The target is a bacterial stress protein: MFRHIVLLAWTADATAEQKADAAAQLAKLPGAIPEIRHYEIGVDAGVNEGNHDLAVVADFDDVDGYLVYRDHPAHLAVITDYLKPILATRAAVQHQL

The starting binder is an antibody Fv: VH: QVQLVESGGGVVRPGRSLRLSCAASGFTISDFTMNWVRQAPGKGLEWVAYIFYISGKKYYRDSVKGRFTISRDDSKNTLYLQMNSLRTEDTAVYYCARSDSGYRGGKWGQPGMDVWGLGTTVTVSS VL: DIVMTQSPLSLSVTPGEPASISCRSSQSVVLFGFVNMLDWYLQKPGHSPQLLIYLNKFRASGVPDRFSGSGSGTEYTLKISRVEAEDVGVYYCMQSLDFPPTFGQGTKLEIK

A model of the two together, with the target as the first chain:
Amino acid sequence: MFRHIVLLAWTADATAEQKADAAAQLAKLPGAIPEIRHYEIGVDAGVNEGNHDLAVVADFDDVDGYLVYRDHPAHLAVITDYLKPILATRAAVQHQL
Amino acid sequence: QVQLVESGGGVVRPGRSLRLSCAASGFTISDFTMNWVRQAPGKGLEWVAYIFYISGKKYYRDSVKGRFTISRDDSKNTLYLQMNSLRTEDTAVYYCARSDSGYRGGKWGQPGMDVWGLGTTVTVSS
Amino acid sequence: DIVMTQSPLSLSVTPGEPASISCRSSQSVVLFGFVNMLDWYLQKPGHSPQLLIYLNKFRASGVPDRFSGSGSGTEYTLKISRVEAEDVGVYYCMQSLDFPPTFGQGTKLEIK
Repeated sequence: MFRHIVLLAWTADATAEQKADAAAQLAKLPGAIPEIRHYEIGVDAGVNEGNHDLAVVADFDDVDGYLVYRDHPAHLAVITDYLKPILATRAAVQHQL
Repeated sequence: QVQLVESGGGVVRPGRSLRLSCAASGFTISDFTMNWVRQAPGKGLEWVAYIFYISGKKYYRDSVKGRFTISRDDSKNTLYLQMNSLRTEDTAVYYCARSDSGYRGGKWGQPGMDVWGLGTTVTVSS
Repeated sequence: DIVMTQSPLSLSVTPGEPASISCRSSQSVVLFGFVNMLDWYLQKPGHSPQLLIYLNKFRASGVPDRFSGSGSGTEYTLKISRVEAEDVGVYYCMQSLDFPPTFGQGTKLEIK
């Protein structure tokens, strides 16, 4: 299993509606991309200052499954249409399970 | 059928105002980021403004900021560009274009400006 | 602003021959290290622009497979494998990574 983890932080002027719609669009990706074996989205709980705002965890059979997801038109549309307009920072890590 | 139709262009003197309209059919305008792009005679394309699909946030190129206002009327499915304090360098064909829909109405949209209107001509001259 | 520079500004092509159009950006237009935030548009004579290629990789609906994009970072190429008469017009690249979105100056393609 290959795990992909992303942390997203929104710009200060991002509205609650924009943030919610970004998360909702990400949540539709498993329905379009069968290579996603496990998928979690988590909004930051607000406990510590300086945390990112959203976490995405996606698992694939292997790195080739991740590359299909990475370059999938549905994933790219969510990035360009919903994430990029409100994104301040992105951090990512990938590891074997 | 997906379509955009601009209107409201004309010939005006510097310092005057015009309001451009862009009527959309075949899709809900608020589901898309809507753009104005212009083309001066014999010149290339220049992005002018967009209104963001979710929040309705408005963004402008620097040369029109403070003079132009982009807006939409969701009940009329129409995009507008209010152009105040017009200058001769604003002379162009003005296109409306939609972009960036993601997943809406059971379909995945196509990134980029995938539907353009026919354009409306604005001439600013003394 | 990110400056987009196209080369050549004009080219004449014999029907059936390949064509290439270059687009160079003043800085990288890649998001996250893998999303090329670069689109290609065609404006046919007397018409409004139309989307050809988005994200330098995907053909827009109805665009023939003789059109393709290549390159990354700051250098991009639109390729037409065999030019046809209907391909006449002005080609524009556009970046959407940084605000404001900016177009190249255009490349006019003509038939010899």

The site is largely helical. The light chain (LC) covers target L76, I79 and T80 and reaches K84 and L87 in a loop and R90 in a strand. The heavy chain (HC) meets target D81, Y82 and their surroundings. Binder residues carry HC or LC and are numbered sequentially along each chain. All structures and binding outcomes here are predictions, with no experimental measurements behind them. Each variant is made from, and compared with, the best design so far, called the template.

## Variant 1: HC Y53T

With HC Y53T in place, the target is predicted to be engaged about as well as by the template. The CDR-H2 tyrosine rests against target Y82, and threonine does the same, so this contact appears not to need a ring. The template is unchanged.

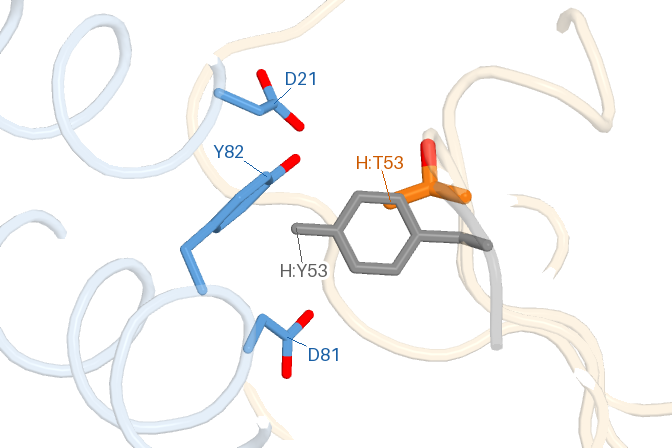
HC Y53T, with the old side chain in gray, the new in orange, and target D21, D81 and Y82 in blue. Here and below, any dashes link polar atoms that lie close in one sampled model; the text goes by what most predictions agree on, which may be fewer bonds.

## Variant 2: HC Y53S

If HC Y53S is made, predicted binding stays about level. Serine loses hold of target Y82, while LC F34 gains packing against target L76. Either the lost contact matters little or the new one offsets it. The edit is not kept.

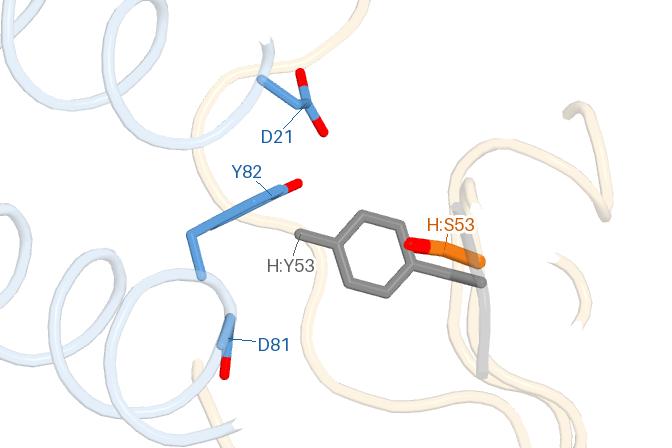
HC Y53S with target D21, D81 and Y82.

## Variant 3: LC F32G

Computed binding strength for LC F32G is far lower than for the template. The CDR-L1 phenylalanine lies against target I79, L87 and R90, and with glycine the binder cannot be placed reliably. Losing a broad nonpolar surface and loosening the loop probably removes an anchor. Phenylalanine stays.

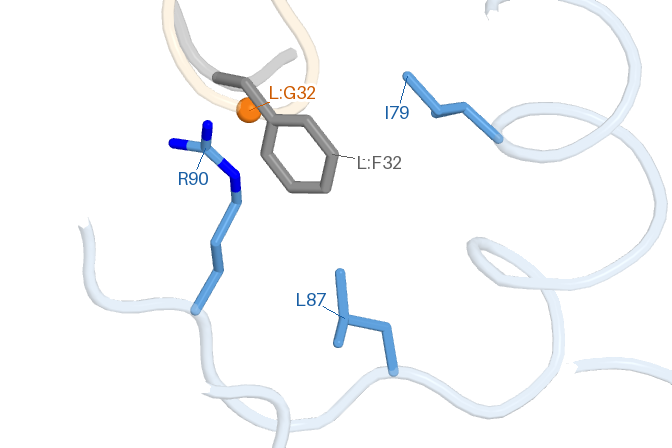
LC F32G with target I79, L87 and R90.

## Variant 4: HC G102V

For HC G102V, the affinity prediction points sharply down. The CDR-H3 glycine hydrogen-bonds through its backbone to target D81, whereas the variant has no dependable bound arrangement. A branched side chain may crowd this close approach or disfavor the backbone shape it needs. The edit is dropped.

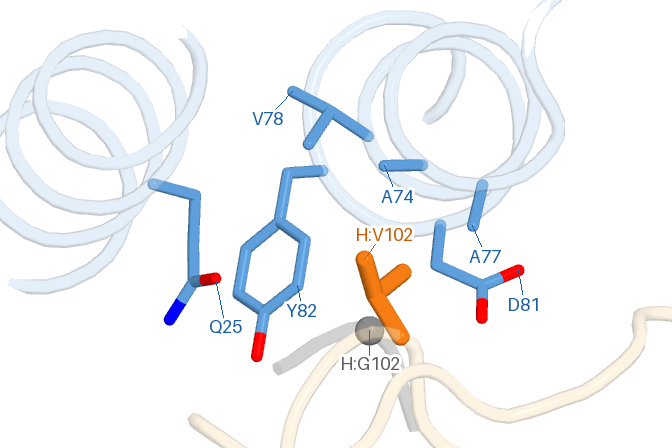
HC G102V with target A77, V78, D81, Y82 and neighbors.

## Variant 5: HC I54Y

Relative to the template, HC I54Y makes a poorer predicted binder. The CDR-H2 isoleucine touches target E17 and Y82. Tyrosine keeps E17 but exchanges Y82 for D21, and trading an aromatic partner for a carboxylate plausibly gives poorer packing. Isoleucine is retained.

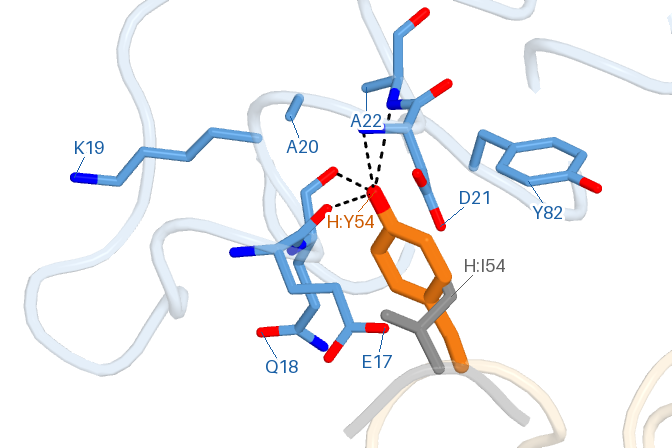
HC I54Y with target E17, D21, Y82 and neighbors.

## Variant 6: HC R104G

After HC R104G, affinity is expected to fall steeply. The CDR-H3 arginine forms a salt bridge with target D21 and a hydrogen bond to target Y82. Glycine has no side chain to replace them, and the variant's placement is uncertain. Added loop flexibility may compound the loss. Arginine stays.

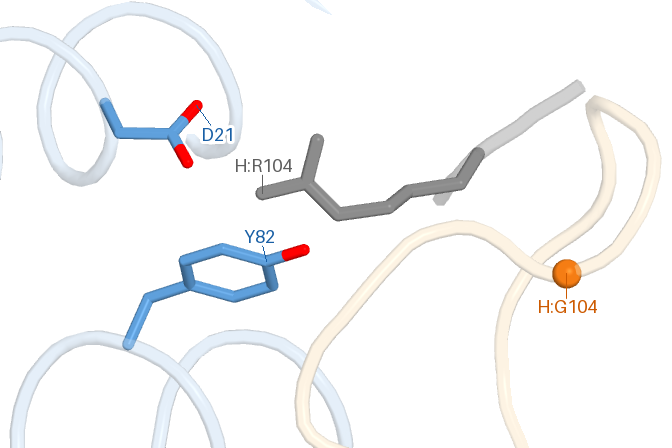
HC R104G laid onto the earlier design's pose, with target D21 and Y82.

## Variant 7: HC Y103R

With HC Y103R in place, the modelled binder engages the target less well than the template does. The CDR-H3 tyrosine leans on target K28 and makes a backbone hydrogen bond to target Q25. Arginine holds no lasting contact, perhaps because K28 repels it. A new hydrogen bond from HC Y53 to target Y82 and packing of HC S101 against target D81 apparently do not compensate. The template stands.

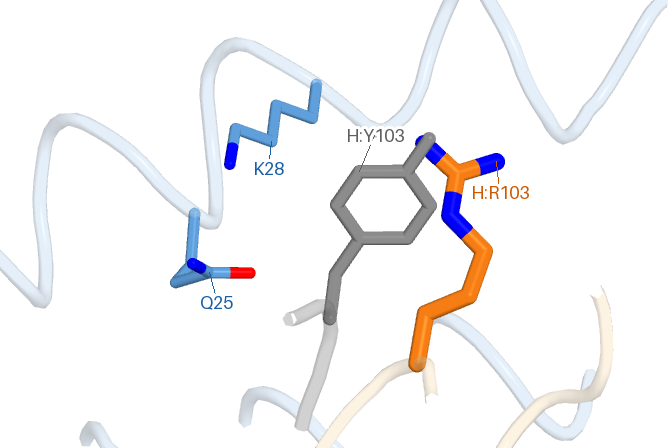
HC Y103R with target Q25 and K28.

## Variant 8: LC M37Y

If LC M37Y is made, predicted binding rises greatly. The CDR-L1 methionine sits against target T80 and K84. Tyrosine preserves that packing and adds a hydrogen bond to T80, and a rigid ring with a well-placed polar group probably explains the gain. Elsewhere, HC W108 exchanges target L29 for P73, and HC Y103 leaves target K28. This variant becomes the template.

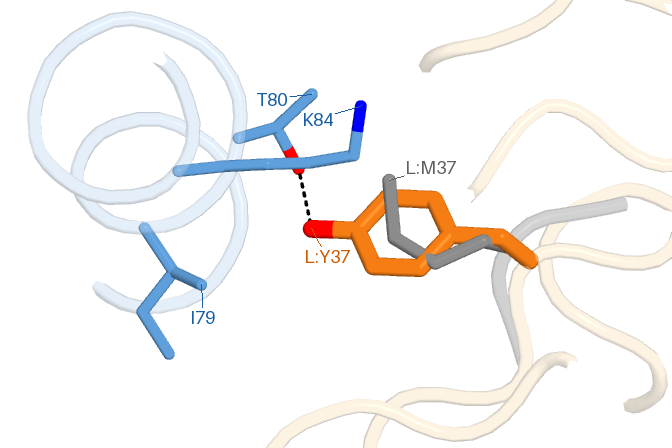
LC M37Y with target I79, T80 and K84.

## Variant 9: HC S55D

Computed binding strength for HC S55D is higher than for the template. Although this CDR-H2 serine touches target Q18 in the starting design, it has no persistent partner in the current template, and neither does aspartate. The contacts do not explain the gain. The edit is carried forward.

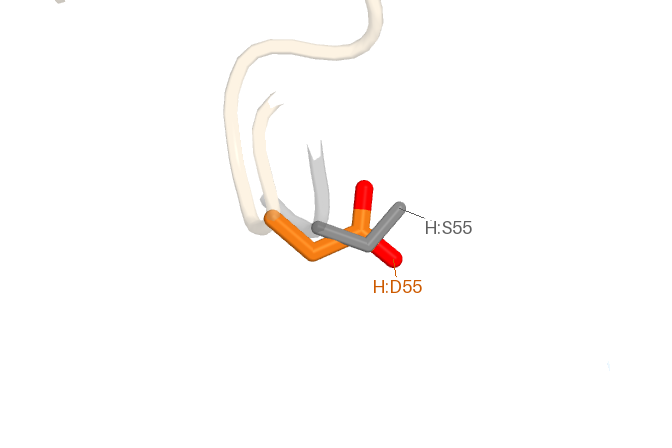
HC S55D, with no target residue near enough to be drawn.

## Variant 10: LC Y37R

For LC Y37R, predicted affinity is far down. Arginine still hydrogen-bonds to target T80 but loses the ring's packing against T80 and K84. Nearby, LC F34 loses target H75 and LC V35 loses target I79. The hydrogen bond alone thus seems insufficient, and a positive charge beside target K84 may add a penalty. Tyrosine stays.

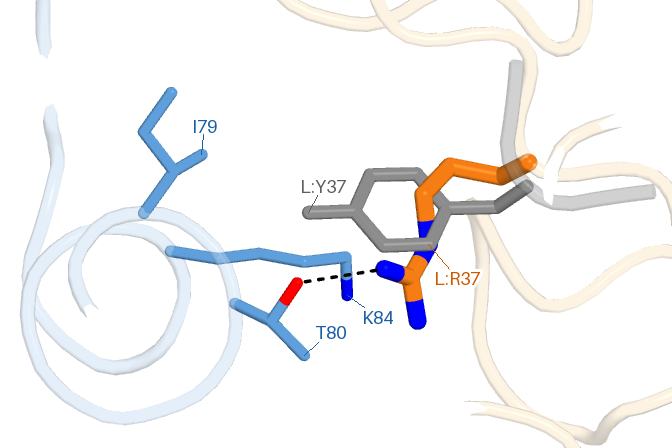
LC Y37R with target I79, T80 and K84.

## Variant 11: HC S101T

Relative to the template, HC S101T makes a roughly equivalent predicted binder. The CDR-H3 serine only grazes target D81, while threonine packs against it and forms a hydrogen bond. The cost of displacing water from the carboxylate may cancel the benefit. The edit is not kept.

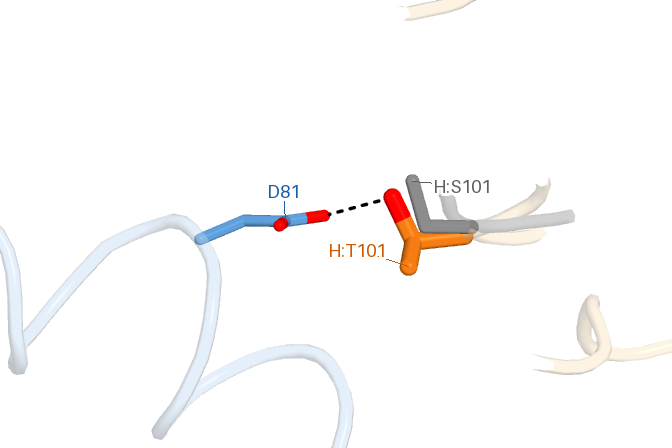
HC S101T with target D81.

## Variant 12: HC W108Y

After HC W108Y, affinity is expected to stay about the same. The CDR-H3 tryptophan covers target P73, A74 and A77, and tyrosine keeps P73 and A74. A smaller aromatic ring seems adequate over these compact nonpolar residues. The template keeps tryptophan.

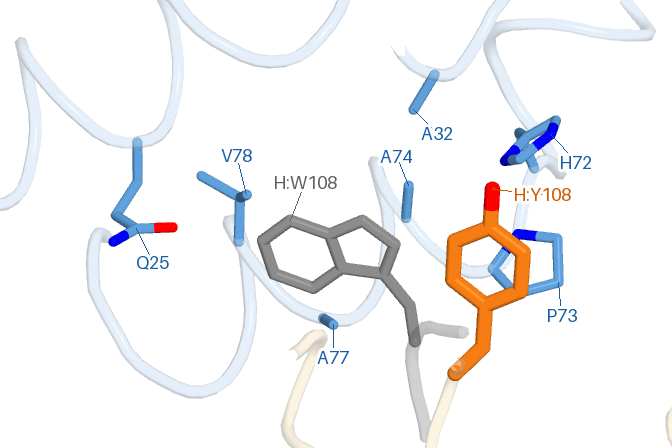
HC W108Y with target P73, A74, A77 and neighbors.

## Variant 13: HC Y53K

With HC Y53K in place, predicted engagement is worse than with the template. Here the tyrosine packs against target D81 and hydrogen-bonds to it, and lysine substitutes a salt bridge. Since threonine and serine are tolerated on the earlier template, the cost may lie in desolvating the new charge more than in losing the ring. The edit is dropped.

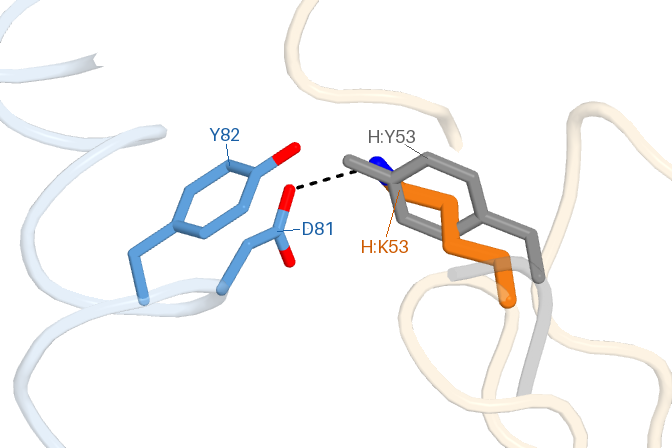
HC Y53K with target D81 and Y82.

## Variant 14: HC I54V

If HC I54V is made, modelled binding holds about steady. Isoleucine now lies against target D81 and Y82, and the shorter valine retains only Y82. Together with HC I54Y, which loses Y82, this suggests that the target's ring is the partner that matters. Isoleucine stays.

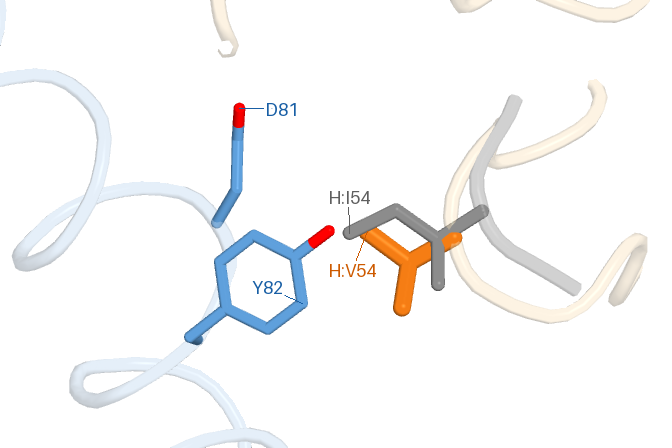
HC I54V with target D81 and Y82.

## Variant 15: LC P101Y

Predicted binding strength for LC P101Y is higher than for the template. The CDR-L3 proline has no stable target contact, and tyrosine only brushes target K84. However, HC G102 regains its backbone hydrogen bond to target D81, so the benefit may be indirect, through the seating of CDR-H3. This variant becomes the template.

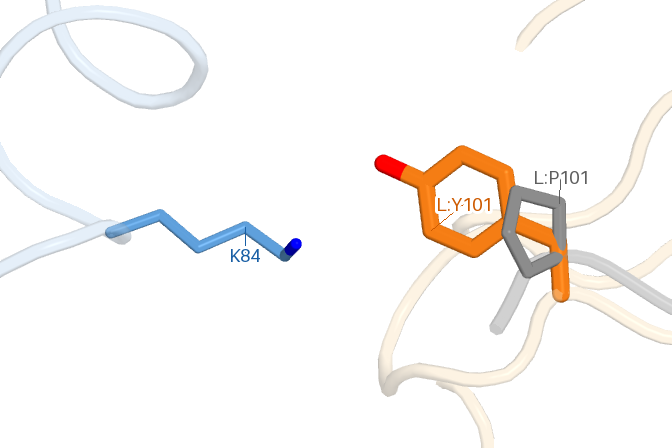
LC P101Y with target K84.

## Variant 16: LC S96T

For LC S96T, the affinity prediction is essentially flat. Serine and threonine at this CDR-L3 position both hydrogen-bond to target K84 through the backbone, which is probably why an extra methyl group matters little. The template is unchanged.

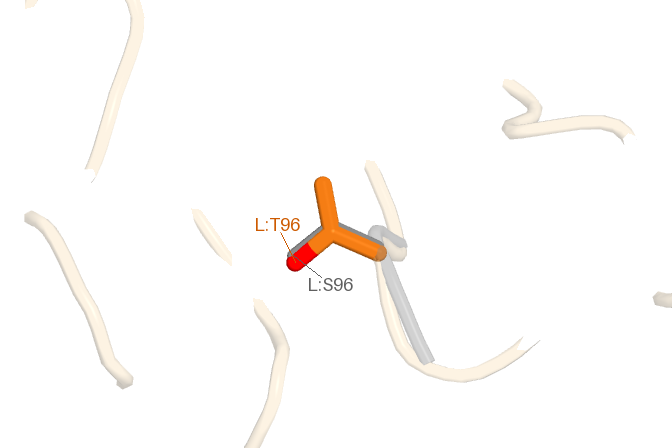
LC S96T, with no target residue near enough to be drawn.

## Variant 17: LC F32Y

Relative to the template, LC F32Y makes a far poorer predicted binder. Both rings lie against target I79, L87 and R90, so the contacts leave the loss unexplained. One possibility is that the added hydroxyl is buried without a good partner. Phenylalanine is retained.

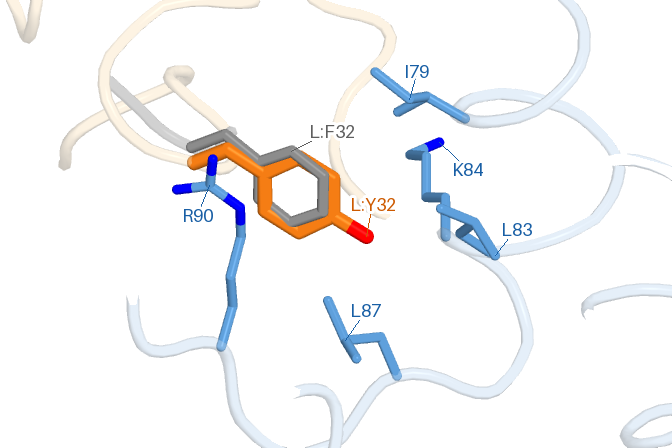
LC F32Y with target I79, L83, K84, L87 and R90.

## The resulting design

The best design overall is HC S55D + LC M37Y + LC P101Y, predicted to bind far better than the starting Fv.

Its sequence is: VH: QVQLVESGGGVVRPGRSLRLSCAASGFTISDFTMNWVRQAPGKGLEWVAYIFYIDGKKYYRDSVKGRFTISRDDSKNTLYLQMNSLRTEDTAVYYCARSDSGYRGGKWGQPGMDVWGLGTTVTVSS VL: DIVMTQSPLSLSVTPGEPASISCRSSQSVVLFGFVNYLDWYLQKPGHSPQLLIYLNKFRASGVPDRFSGSGSGTEYTLKISRVEAEDVGVYYCMQSLDFPYTFGQGTKLEIK

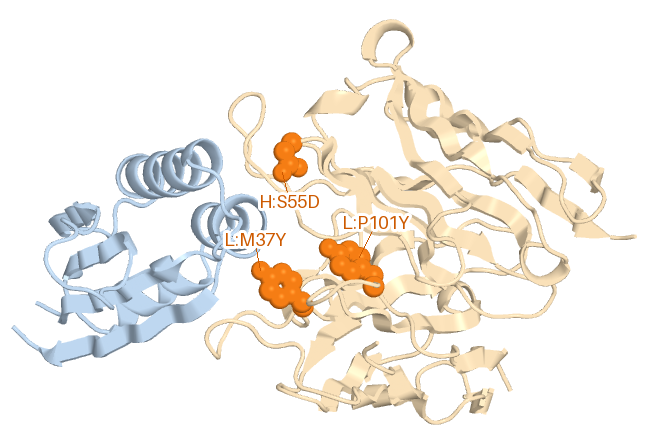
The whole final complex, with the target in pale blue, the binder in pale orange, and side chains that differ from the start as orange spheres.

The final interface is modelled with confidence. CDR-L1 spreads over target L76, I79 and T80, the backbones of LC S96 and LC L97 hold target K84, and LC K57 forms a salt bridge with target D71, though it also lies near the like charge of R70. The HC gathers around target D81, with HC W108 farther along the helix.

The predictions favor aromatic packing from CDR-L1 above all: phenylalanine at LC 32, where both glycine and tyrosine are very costly, and tyrosine at LC 37, combining packing with a hydrogen bond to target T80. They favor glycine at HC 102 beside target D81, a branched aliphatic residue at HC 54 against target Y82, and either tryptophan or tyrosine at HC 108. Aspartate at HC 55 and tyrosine at LC 101 help with little or no direct contact. HC Y103 and HC R104 matter in the starting design and are prudent to keep, although neither is among the final contacts.

HC 53, HC 101 and LC 96 tolerate the small hydroxyl-bearing replacements tried, without gain. The predictions argue against reducing a contacting side chain to glycine, adding bulk at HC 102 or HC 54, and replacing the tyrosines at LC 37, HC 53 or HC 103 with a positive charge, even where a hydrogen bond or salt bridge can form.